Side-chain swaps in an antibody Fv against an Acinetobacter helix-turn-helix protein

The target was a helix-turn-helix type 11 domain-containing protein from Acinetobacter, or possibly one domain of it: MSKIIIEQNMLEKIYDELQQLKKQVTITDERRVSIKEFAQRMKMTEVTFYDRIKKGEIDPPRKDGRYSYYLNSYVNKVVTKTSNSDKVAAYT

The starting Fv had these variable domains: VH: QVQLQQSGAELMKPGASVKISCKATGYTFILYKIEWVKQRPGHGLEWIGEIFPILDEINYNEKFKGKATFTADTSSNTAYMQLSSLTSEDSAVYYCARGEKDDHLVMDYWGQGTSVTVSS VL: DIKMTQSPSSMYASLGERVTITCKASQDVKSFLSWFQQKPGKSPKTLIYRASNLFDGVPSRFSGSGSGQDYSLTISSLEYEDMGIYYCLQSYLLPSTFGSGTKLEIK

Folding the sequences together gives this model.
Amino acid sequence: MSKIIIEQNMLEKIYDELQQLKKQVTITDERRVSIKEFAQRMKMTEVTFYDRIKKGEIDPPRKDGRYSYYLNSYVNKVVTKTSNSDKVAAYT
Amino acid sequence: QVQLQQSGAELMKPGASVKISCKATGYTFILYKIEWVKQRPGHGLEWIGEIFPILDEINYNEKFKGKATFTADTSSNTAYMQLSSLTSEDSAVYYCARGEKDDHLVMDYWGQGTSVTVSS
Amino acid sequence: DIKMTQSPSSMYASLGERVTITCKASQDVKSFLSWFQQKPGKSPKTLIYRASNLFDGVPSRFSGSGSGQDYSLTISSLEYEDMGIYYCLQSYLLPSTFGSGTKLEIK
Repeated sequence: MSKIIIEQNMLEKIYDELQQLKKQVTITDERRVSIKEFAQRMKMTEVTFYDRIKKGEIDPPRKDGRYSYYLNSYVNKVVTKTSNSDKVAAYT
Repeated sequence: QVQLQQSGAELMKPGASVKISCKATGYTFILYKIEWVKQRPGHGLEWIGEIFPILDEINYNEKFKGKATFTADTSSNTAYMQLSSLTSEDSAVYYCARGEKDDHLVMDYWGQGTSVTVSS
Repeated sequence: DIKMTQSPSSMYASLGERVTITCKASQDVKSFLSWFQQKPGKSPKTLIYRASNLFDGVPSRFSGSGSGQDYSLTISSLEYEDMGIYYCLQSYLLPSTFGSGTKLEIK
């Protein structure tokens, strides 16, 4: 088997793995997250979490019928932003 | 253990108002909804509405708007439903039940019921 | 409002029989469908939530199935204590709506 054929097979395998990873990232971003899970990832009580919603610091949840949820992409954004904001506030 | 304890039976005259209580124990009251349900013989079960105490968020079945008013007292862990302008149509057993905030598990624990009888 | 059509309205069955009760929604309720049992003079008791999940303490002879508009409750082997009235409830859209009930009696 020539080097060229082996390299083409590896490139094809890498391409397939990248497509699978891209699909998994999209599924993860669209995953629905409960209020309970969101509060746990913020390391706060649910009472504190609802206070943050009342203050406008966290968006109100999305609705599907009566069902309340957040998109995982939003949850990740808020978790990351809060951590950075806490560090900046502590030094100012 | 979750428990919902309702107030006792009421015998009322037409045109009066009645207030039914639902005292919650065994869980964090403000983090769960209280659902209200009406049961008349021959009419099955009807959803009246719900209150979510932590947000003071209330949803009424349109059929019961103006008839029922929900309140909650977070200091006593008690929900209330007031029925106004009573008629014979309001004679029923009324239940409170607990619901999850995300509505995945609705009415998991029920009160014992409160009988309201409106004399003709 | 979503109409819940429950069948049958009443039935007689023998001990040990397999019993099935159906509930049809007027539109897709996304499996947000619960089943309740009510015995005479008692409050309703939760059996099944989200179409197929058995509530804590409910005997395993009870099961729920279905999706979309069509749901059923099954008792695999009827016992004397299962007599009562069974209700379905959709909780996908406001107002939540109950089925009309199924009275189950043992002959």

The site comprised a helical face bearing Glu46, Val47, Tyr50 and Lys54, the strand and loop segment from Asp64 to Ser68, and the nearby Ser34, Ile35 and Lys36. Antibody residues are marked HC (heavy chain) or LC (light chain), unmarked residues belong to the target, and numbering is sequential along each chain. All structures and binding effects were predictions, plausible but never measured. Each trial altered the best design so far, the incumbent, and was compared with it.

1. The first trial combined HC F52Y/D102Y with LC Y92T. HC Phe52 had packed on Tyr50, and HC Asp102 had grazed Ser34, Ile35, Tyr67 and Ser68. LC Tyr92 had lain against Asp64 and Gly65, hydrogen bonding to Asp64 and, backbone to backbone, to Arg66. The variant greatly underperformed in silico. It could not be placed reliably, so blame remained unassigned.

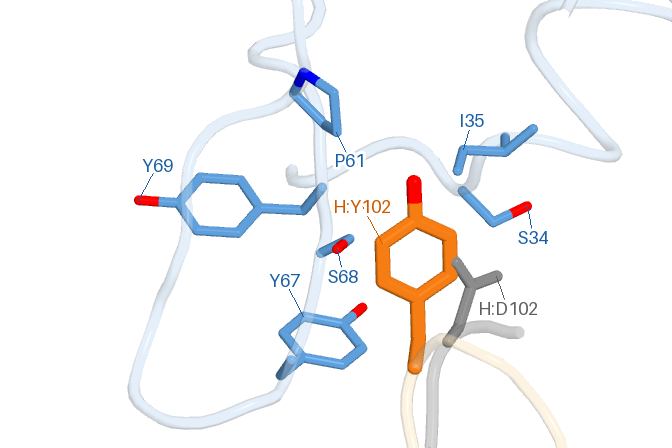
HC D102Y is overlaid on the starting pose near Ser34, Ile35, Tyr67 and Ser68, with the old side chain gray, the new one orange and target residues blue. These views use one predicted model apiece and draw its polar contacts as dashes; some don't hold up in repeat predictions, and the text doesn't count them.

2. HC K101H replaced a lysine that formed a salt bridge with Glu46 and rested on Tyr50. Computed performance was essentially unchanged. The histidine hydrogen bonded to Tyr50, perhaps offsetting the lost charge pair.

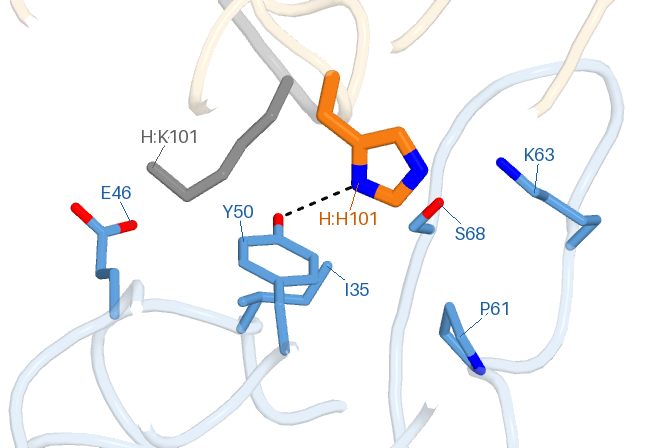
HC K101H is shown with Ile35, Glu46 and Tyr50.

3. HC G99F added a ring in CDR-H3, where glycine had made no lasting target contact. It outperformed the starting design in silico and became the incumbent. The ring packed on Arg66, while HC Leu105 reached Tyr67 and HC Asp102 moved against Lys36 and near the like-charged Glu46. The phenylalanine probably filled space beside an arginine already paired with HC Glu35 and HC Glu50, and may have steadied the loop.

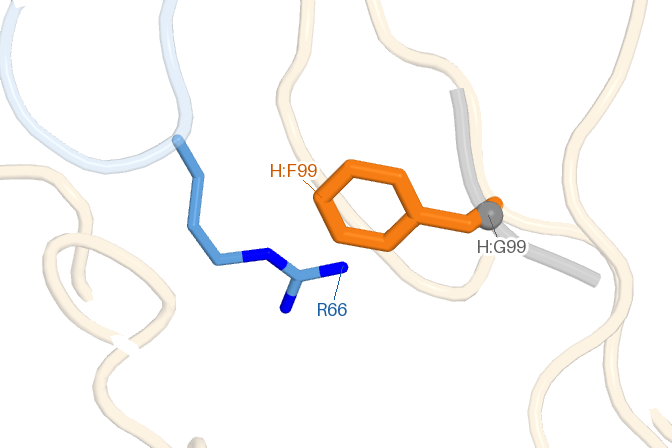
HC G99F is shown beside Arg66.

4. LC L94F enlarged a leucine that lay against Arg66. The predictions were level. Phenylalanine kept that packing, and a new salt bridge between HC Glu57 and Lys63 brought no evident benefit.

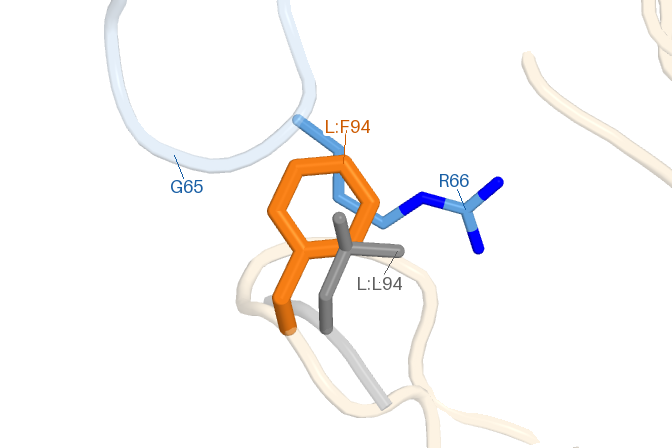
LC L94F is shown with Gly65 and Arg66.

5. HC L55Y/K101H/D103E altered a leucine on Tyr50, a lysine engaging Glu46 and Tyr50, and an aspartate now paired with Lys36. The combination outperformed the incumbent in silico and succeeded it. HC Tyr55 spanned Tyr50 and Lys54, HC His101 hydrogen bonded to Tyr50, and HC Glu103 bonded to Ser34 while packing on Ser34 and Lys36. HC Asp102 gained a bond to the Ile35 backbone. Broader coverage of both patches may have outweighed the lost salt bridges, though no single swap could be credited.

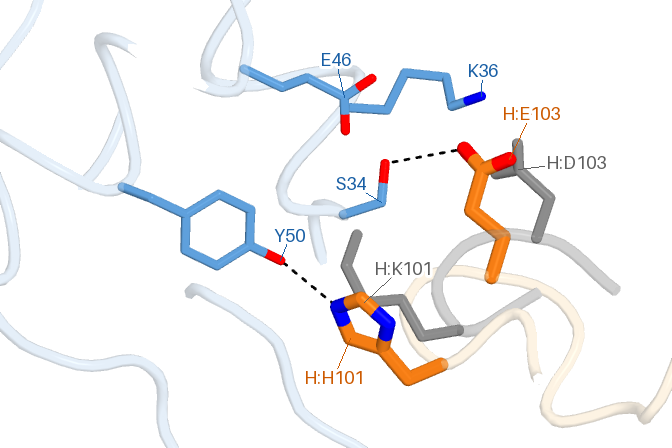
HC K101H/D103E is shown with Ser34, Lys36, Glu46 and Tyr50.

6. LC Y92V/L94Q/S96R changed the tyrosine along Asp64 to Arg66, the leucine on Arg66 and a serine hydrogen bonded to Arg66. Severe underperformance followed in silico. No dependable pose emerged, but removing the ring and setting an arginine beside Arg66 were both plausible causes.

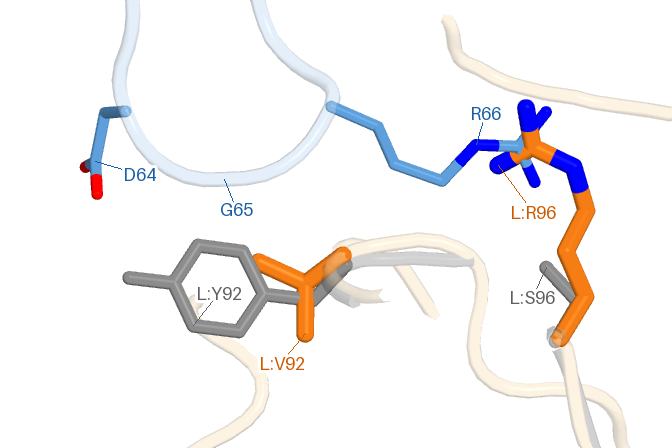
LC Y92V/S96R is overlaid on the incumbent's pose with Asp64, Gly65 and Arg66.

7. LC L94Y again replaced the leucine touching Arg66, and it matched the incumbent in silico. Tyrosine preserved the packing, suggesting that this position had room for a ring but little use for one.

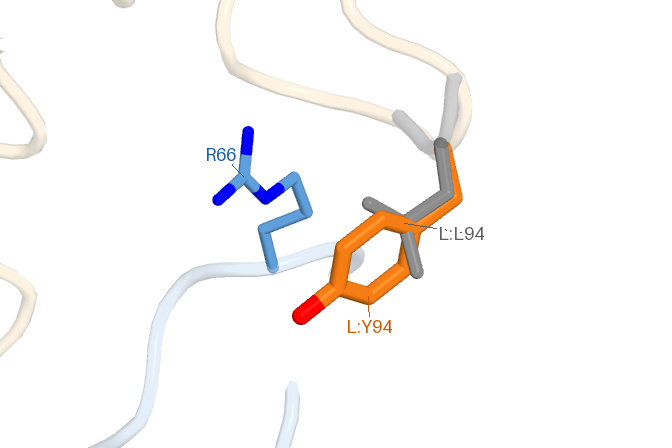
LC L94Y is shown beside Arg66.

8. In HC I30P/E35G/F52Y, the original residues had contacted Val47, Arg66 and Tyr50, respectively. This design underperformed by a wide margin in silico. Proline and glycine lost touch with the target, although HC Tyr52 packed on Tyr50 and hydrogen bonded to it. Removing the HC Glu35 salt bridge to Arg66 was a likely cost, but was not tested alone.

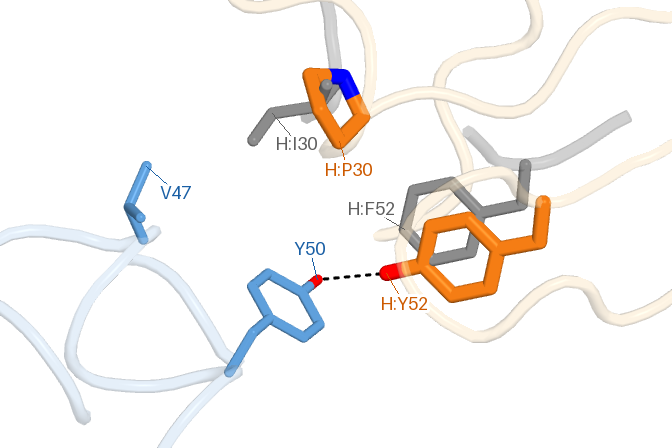
HC I30P/F52Y is shown with Val47 and Tyr50.

9. LC L94N put a polar amide in place of the leucine on Arg66. The modelled result was a tie. Asparagine packed there and added a hydrogen bond, perhaps worth little to an arginine already well supplied with partners.

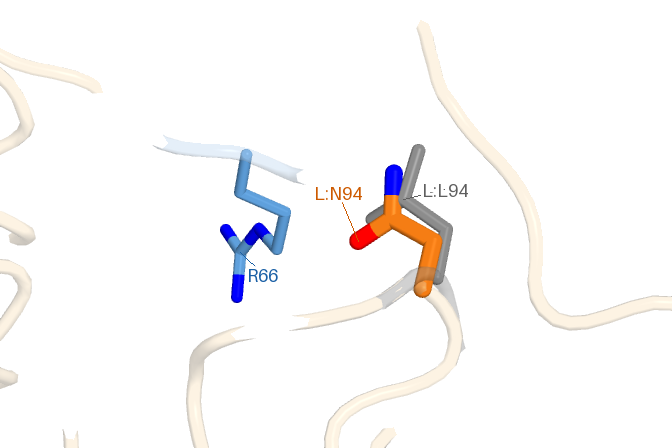
LC L94N is shown beside Arg66.

10. HC L31V/F99L was joined with LC F32Y. HC Leu31 had covered Glu46, Val47 and Tyr50, HC Phe99 had met Arg66, and LC Phe32 had met Tyr67. Performance held steady in silico. HC Val31 and LC Tyr32 retained their contacts, whereas HC Leu99 only brushed Arg66. A ring at HC 99 thus seemed dispensable, unless the accompanying swaps compensated.

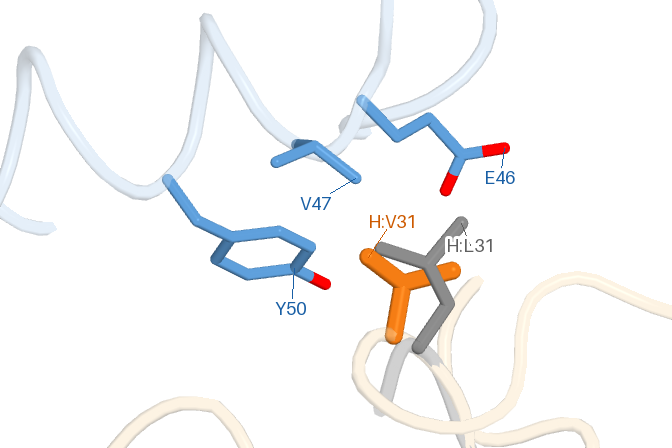
HC L31V is shown with Glu46, Val47 and Tyr50.

11. HC I54T accompanied LC Y92W/L94V. The isoleucine had packed on Tyr50 and made a backbone hydrogen bond with Lys54, while the LC residues had lined Asp64 to Arg66. The variant underperformed in silico. Most contacts survived, but tryptophan lost the hydrogen bond to Asp64. That loss, or the smaller side chains at the other two positions, may have been responsible.

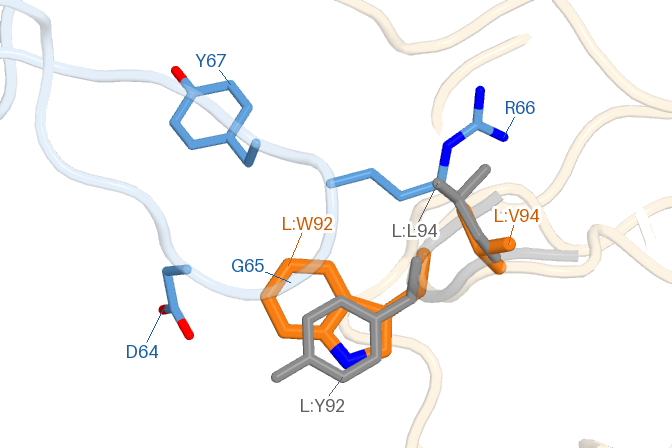
LC Y92W/L94V is shown with Asp64, Gly65, Arg66 and Tyr67.

12. HC L31D/F99H and LC R50K replaced the leucine on the helical face, the ring on Arg66 and an arginine grazing Tyr67. In silico, the design underperformed heavily. HC His99 hydrogen bonded to Arg66, and LC Lys50 made no stable contact. HC Asp31 gave up the helix packing and brought negative charge close to Glu46, the most apparent liability.

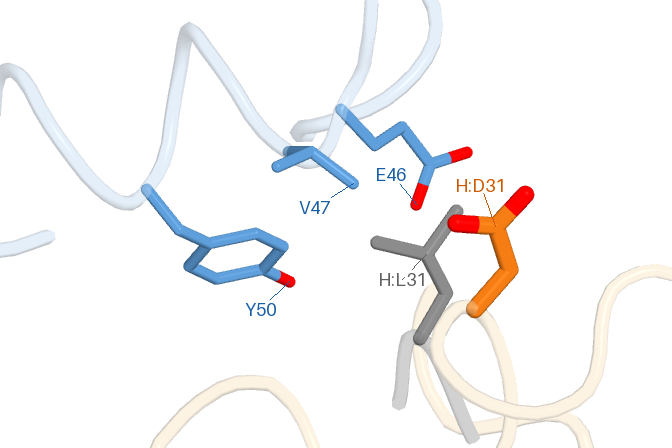
HC L31D is shown with Glu46, Val47 and Tyr50.

13. HC Y55K exchanged the ring spanning Tyr50 and Lys54 for a flexible cation. It neither outperformed nor underperformed in silico. Lysine still packed on Tyr50, although it approached the like-charged Lys63, so a long aliphatic stem apparently sufficed.

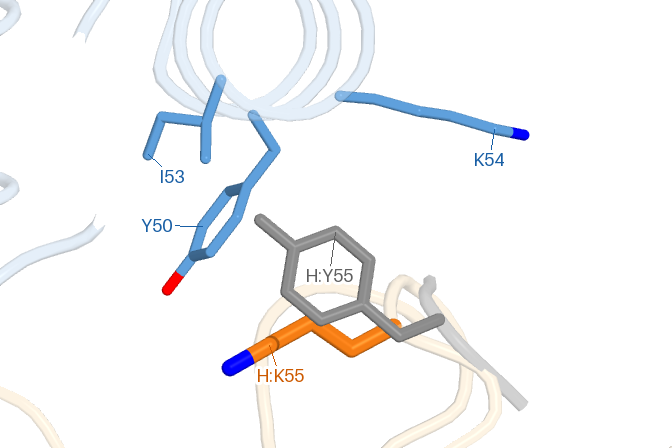
HC Y55K is shown with Tyr50, Ile53 and Lys54.

14. HC I54M replaced the isoleucine touching Tyr50 and Lys54. The computed outcome stayed on par with the incumbent. Methionine packed on Val47 and Tyr50 but lost the backbone bond to Lys54, possibly an even trade.

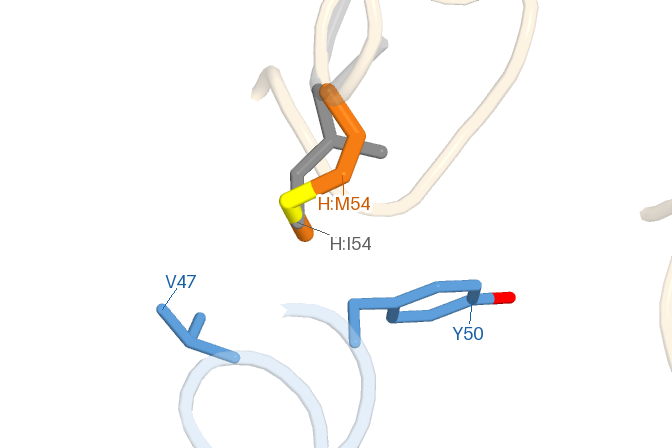
HC I54M is shown with Val47 and Tyr50.

15. HC D102E/E103Y came with LC R50N. HC Asp102 had hydrogen bonded to the backbone of Ile35 and Lys36, HC Glu103 had engaged Ser34 and Lys36, and LC Arg50 had skimmed Tyr67. The incumbent outperformed this variant in silico. HC Glu102 bonded to Tyr50 instead of the backbone, HC Tyr103 merely packed on Ser34, and LC Asn50 lost contact. The polar fit around Ser34 to Lys36 probably depended on side-chain length and shape as well as charge.

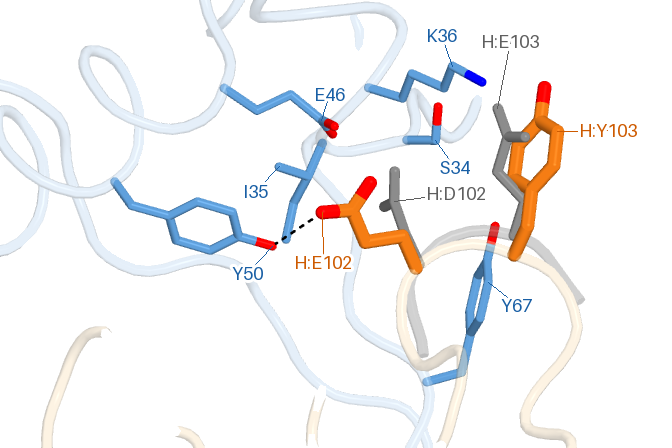
HC D102E/E103Y is shown with Ser34, Ile35, Lys36 and Tyr50.

16. HC F99L/D102N and LC L93H changed the ring on Arg66, the backbone-binding aspartate and a leucine grazing Gly65 and Arg66. The design underperformed drastically in silico. HC Leu99 and LC His93 scarcely reached Arg66, and HC Asn102 traded the backbone bonds for one to Tyr50. Since HC F99L had been tolerated in trial 10, suspicion fell mainly on losing the carboxylate, a good acceptor for backbone amides, though LC L93H was not excluded.

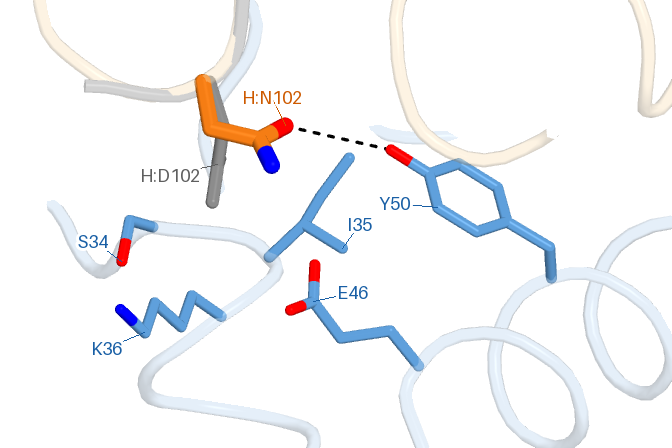
HC D102N is shown with Ser34, Ile35, Lys36 and Tyr50.

17. HC L31Y/D102A and LC Y92D replaced the residues seated on the helical face, on Ser34 to Lys36 and on Asp64 to Arg66, respectively. The result was pronounced underperformance in silico. HC Tyr31 bonded to the Val47 backbone but left Tyr50. HC Ala102 held only Ile35, and LC Asp92 kept only its backbone bond to Arg66. Weakening all three patches together probably explained the decline.

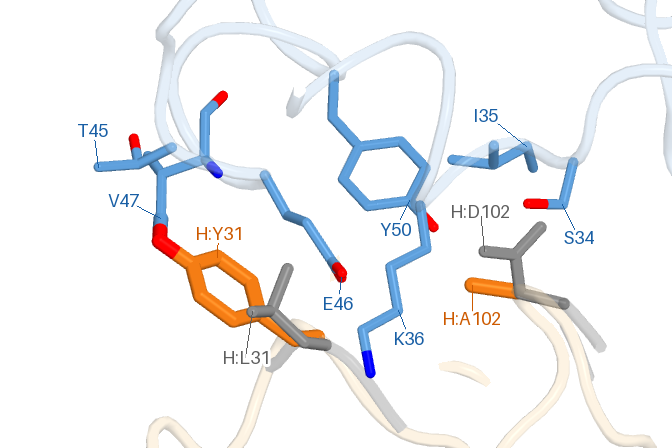
HC L31Y/D102A is shown with Ser34, Ile35, Lys36, Glu46, Val47 and Tyr50.

The best design was that of trial 5, carrying HC L55Y/G99F/K101H/D103E. It far outperformed the starting Fv in silico, with a confidently predicted interface: VH: QVQLQQSGAELMKPGASVKISCKATGYTFILYKIEWVKQRPGHGLEWIGEIFPIYDEINYNEKFKGKATFTADTSSNTAYMQLSSLTSEDSAVYYCARFEHDEHLVMDYWGQGTSVTVSS VL: DIKMTQSPSSMYASLGERVTITCKASQDVKSFLSWFQQKPGKSPKTLIYRASNLFDGVPSRFSGSGSGQDYSLTISSLEYEDMGIYYCLQSYLLPSTFGSGTKLEIK

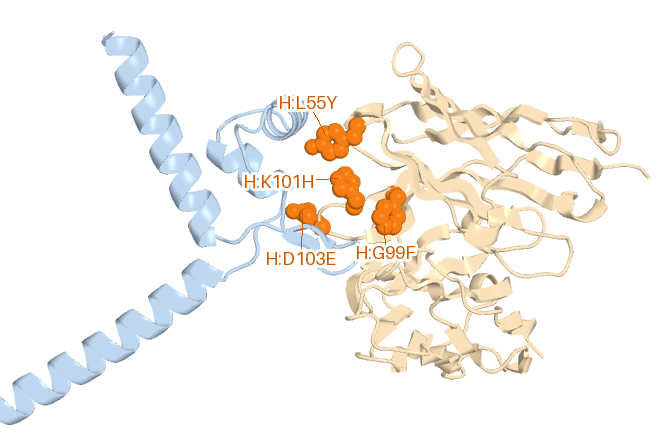
The whole final complex is shown with the target pale blue, the binder pale orange and the changed side chains as orange spheres.

The predictions favored enclosing Arg66 with acids at HC 35 and HC 50, a hydrogen-bonding serine at LC 96 and a bulky hydrophobic side chain at HC 99, where phenylalanine gave the only isolated gain. Beside it, they favored tyrosine at LC 92 for Asp64 and Gly65, and an aromatic ring at LC 32 for Tyr67. The helical face suited aliphatic residues at HC 30, 31 and 54, a ring at HC 52 and a hydrogen-bond donor at HC 101. Ser34 to Lys36 was best served by aspartate at HC 102 and glutamate at HC 103. LC 94 and HC 55 accepted varied chemistry. The predictions disfavored an acid at HC 31, removal of the acid at HC 35, a cation at LC 96, and replacement of HC Asp102 or LC Tyr92, although each of these warnings rested on swaps made in combination.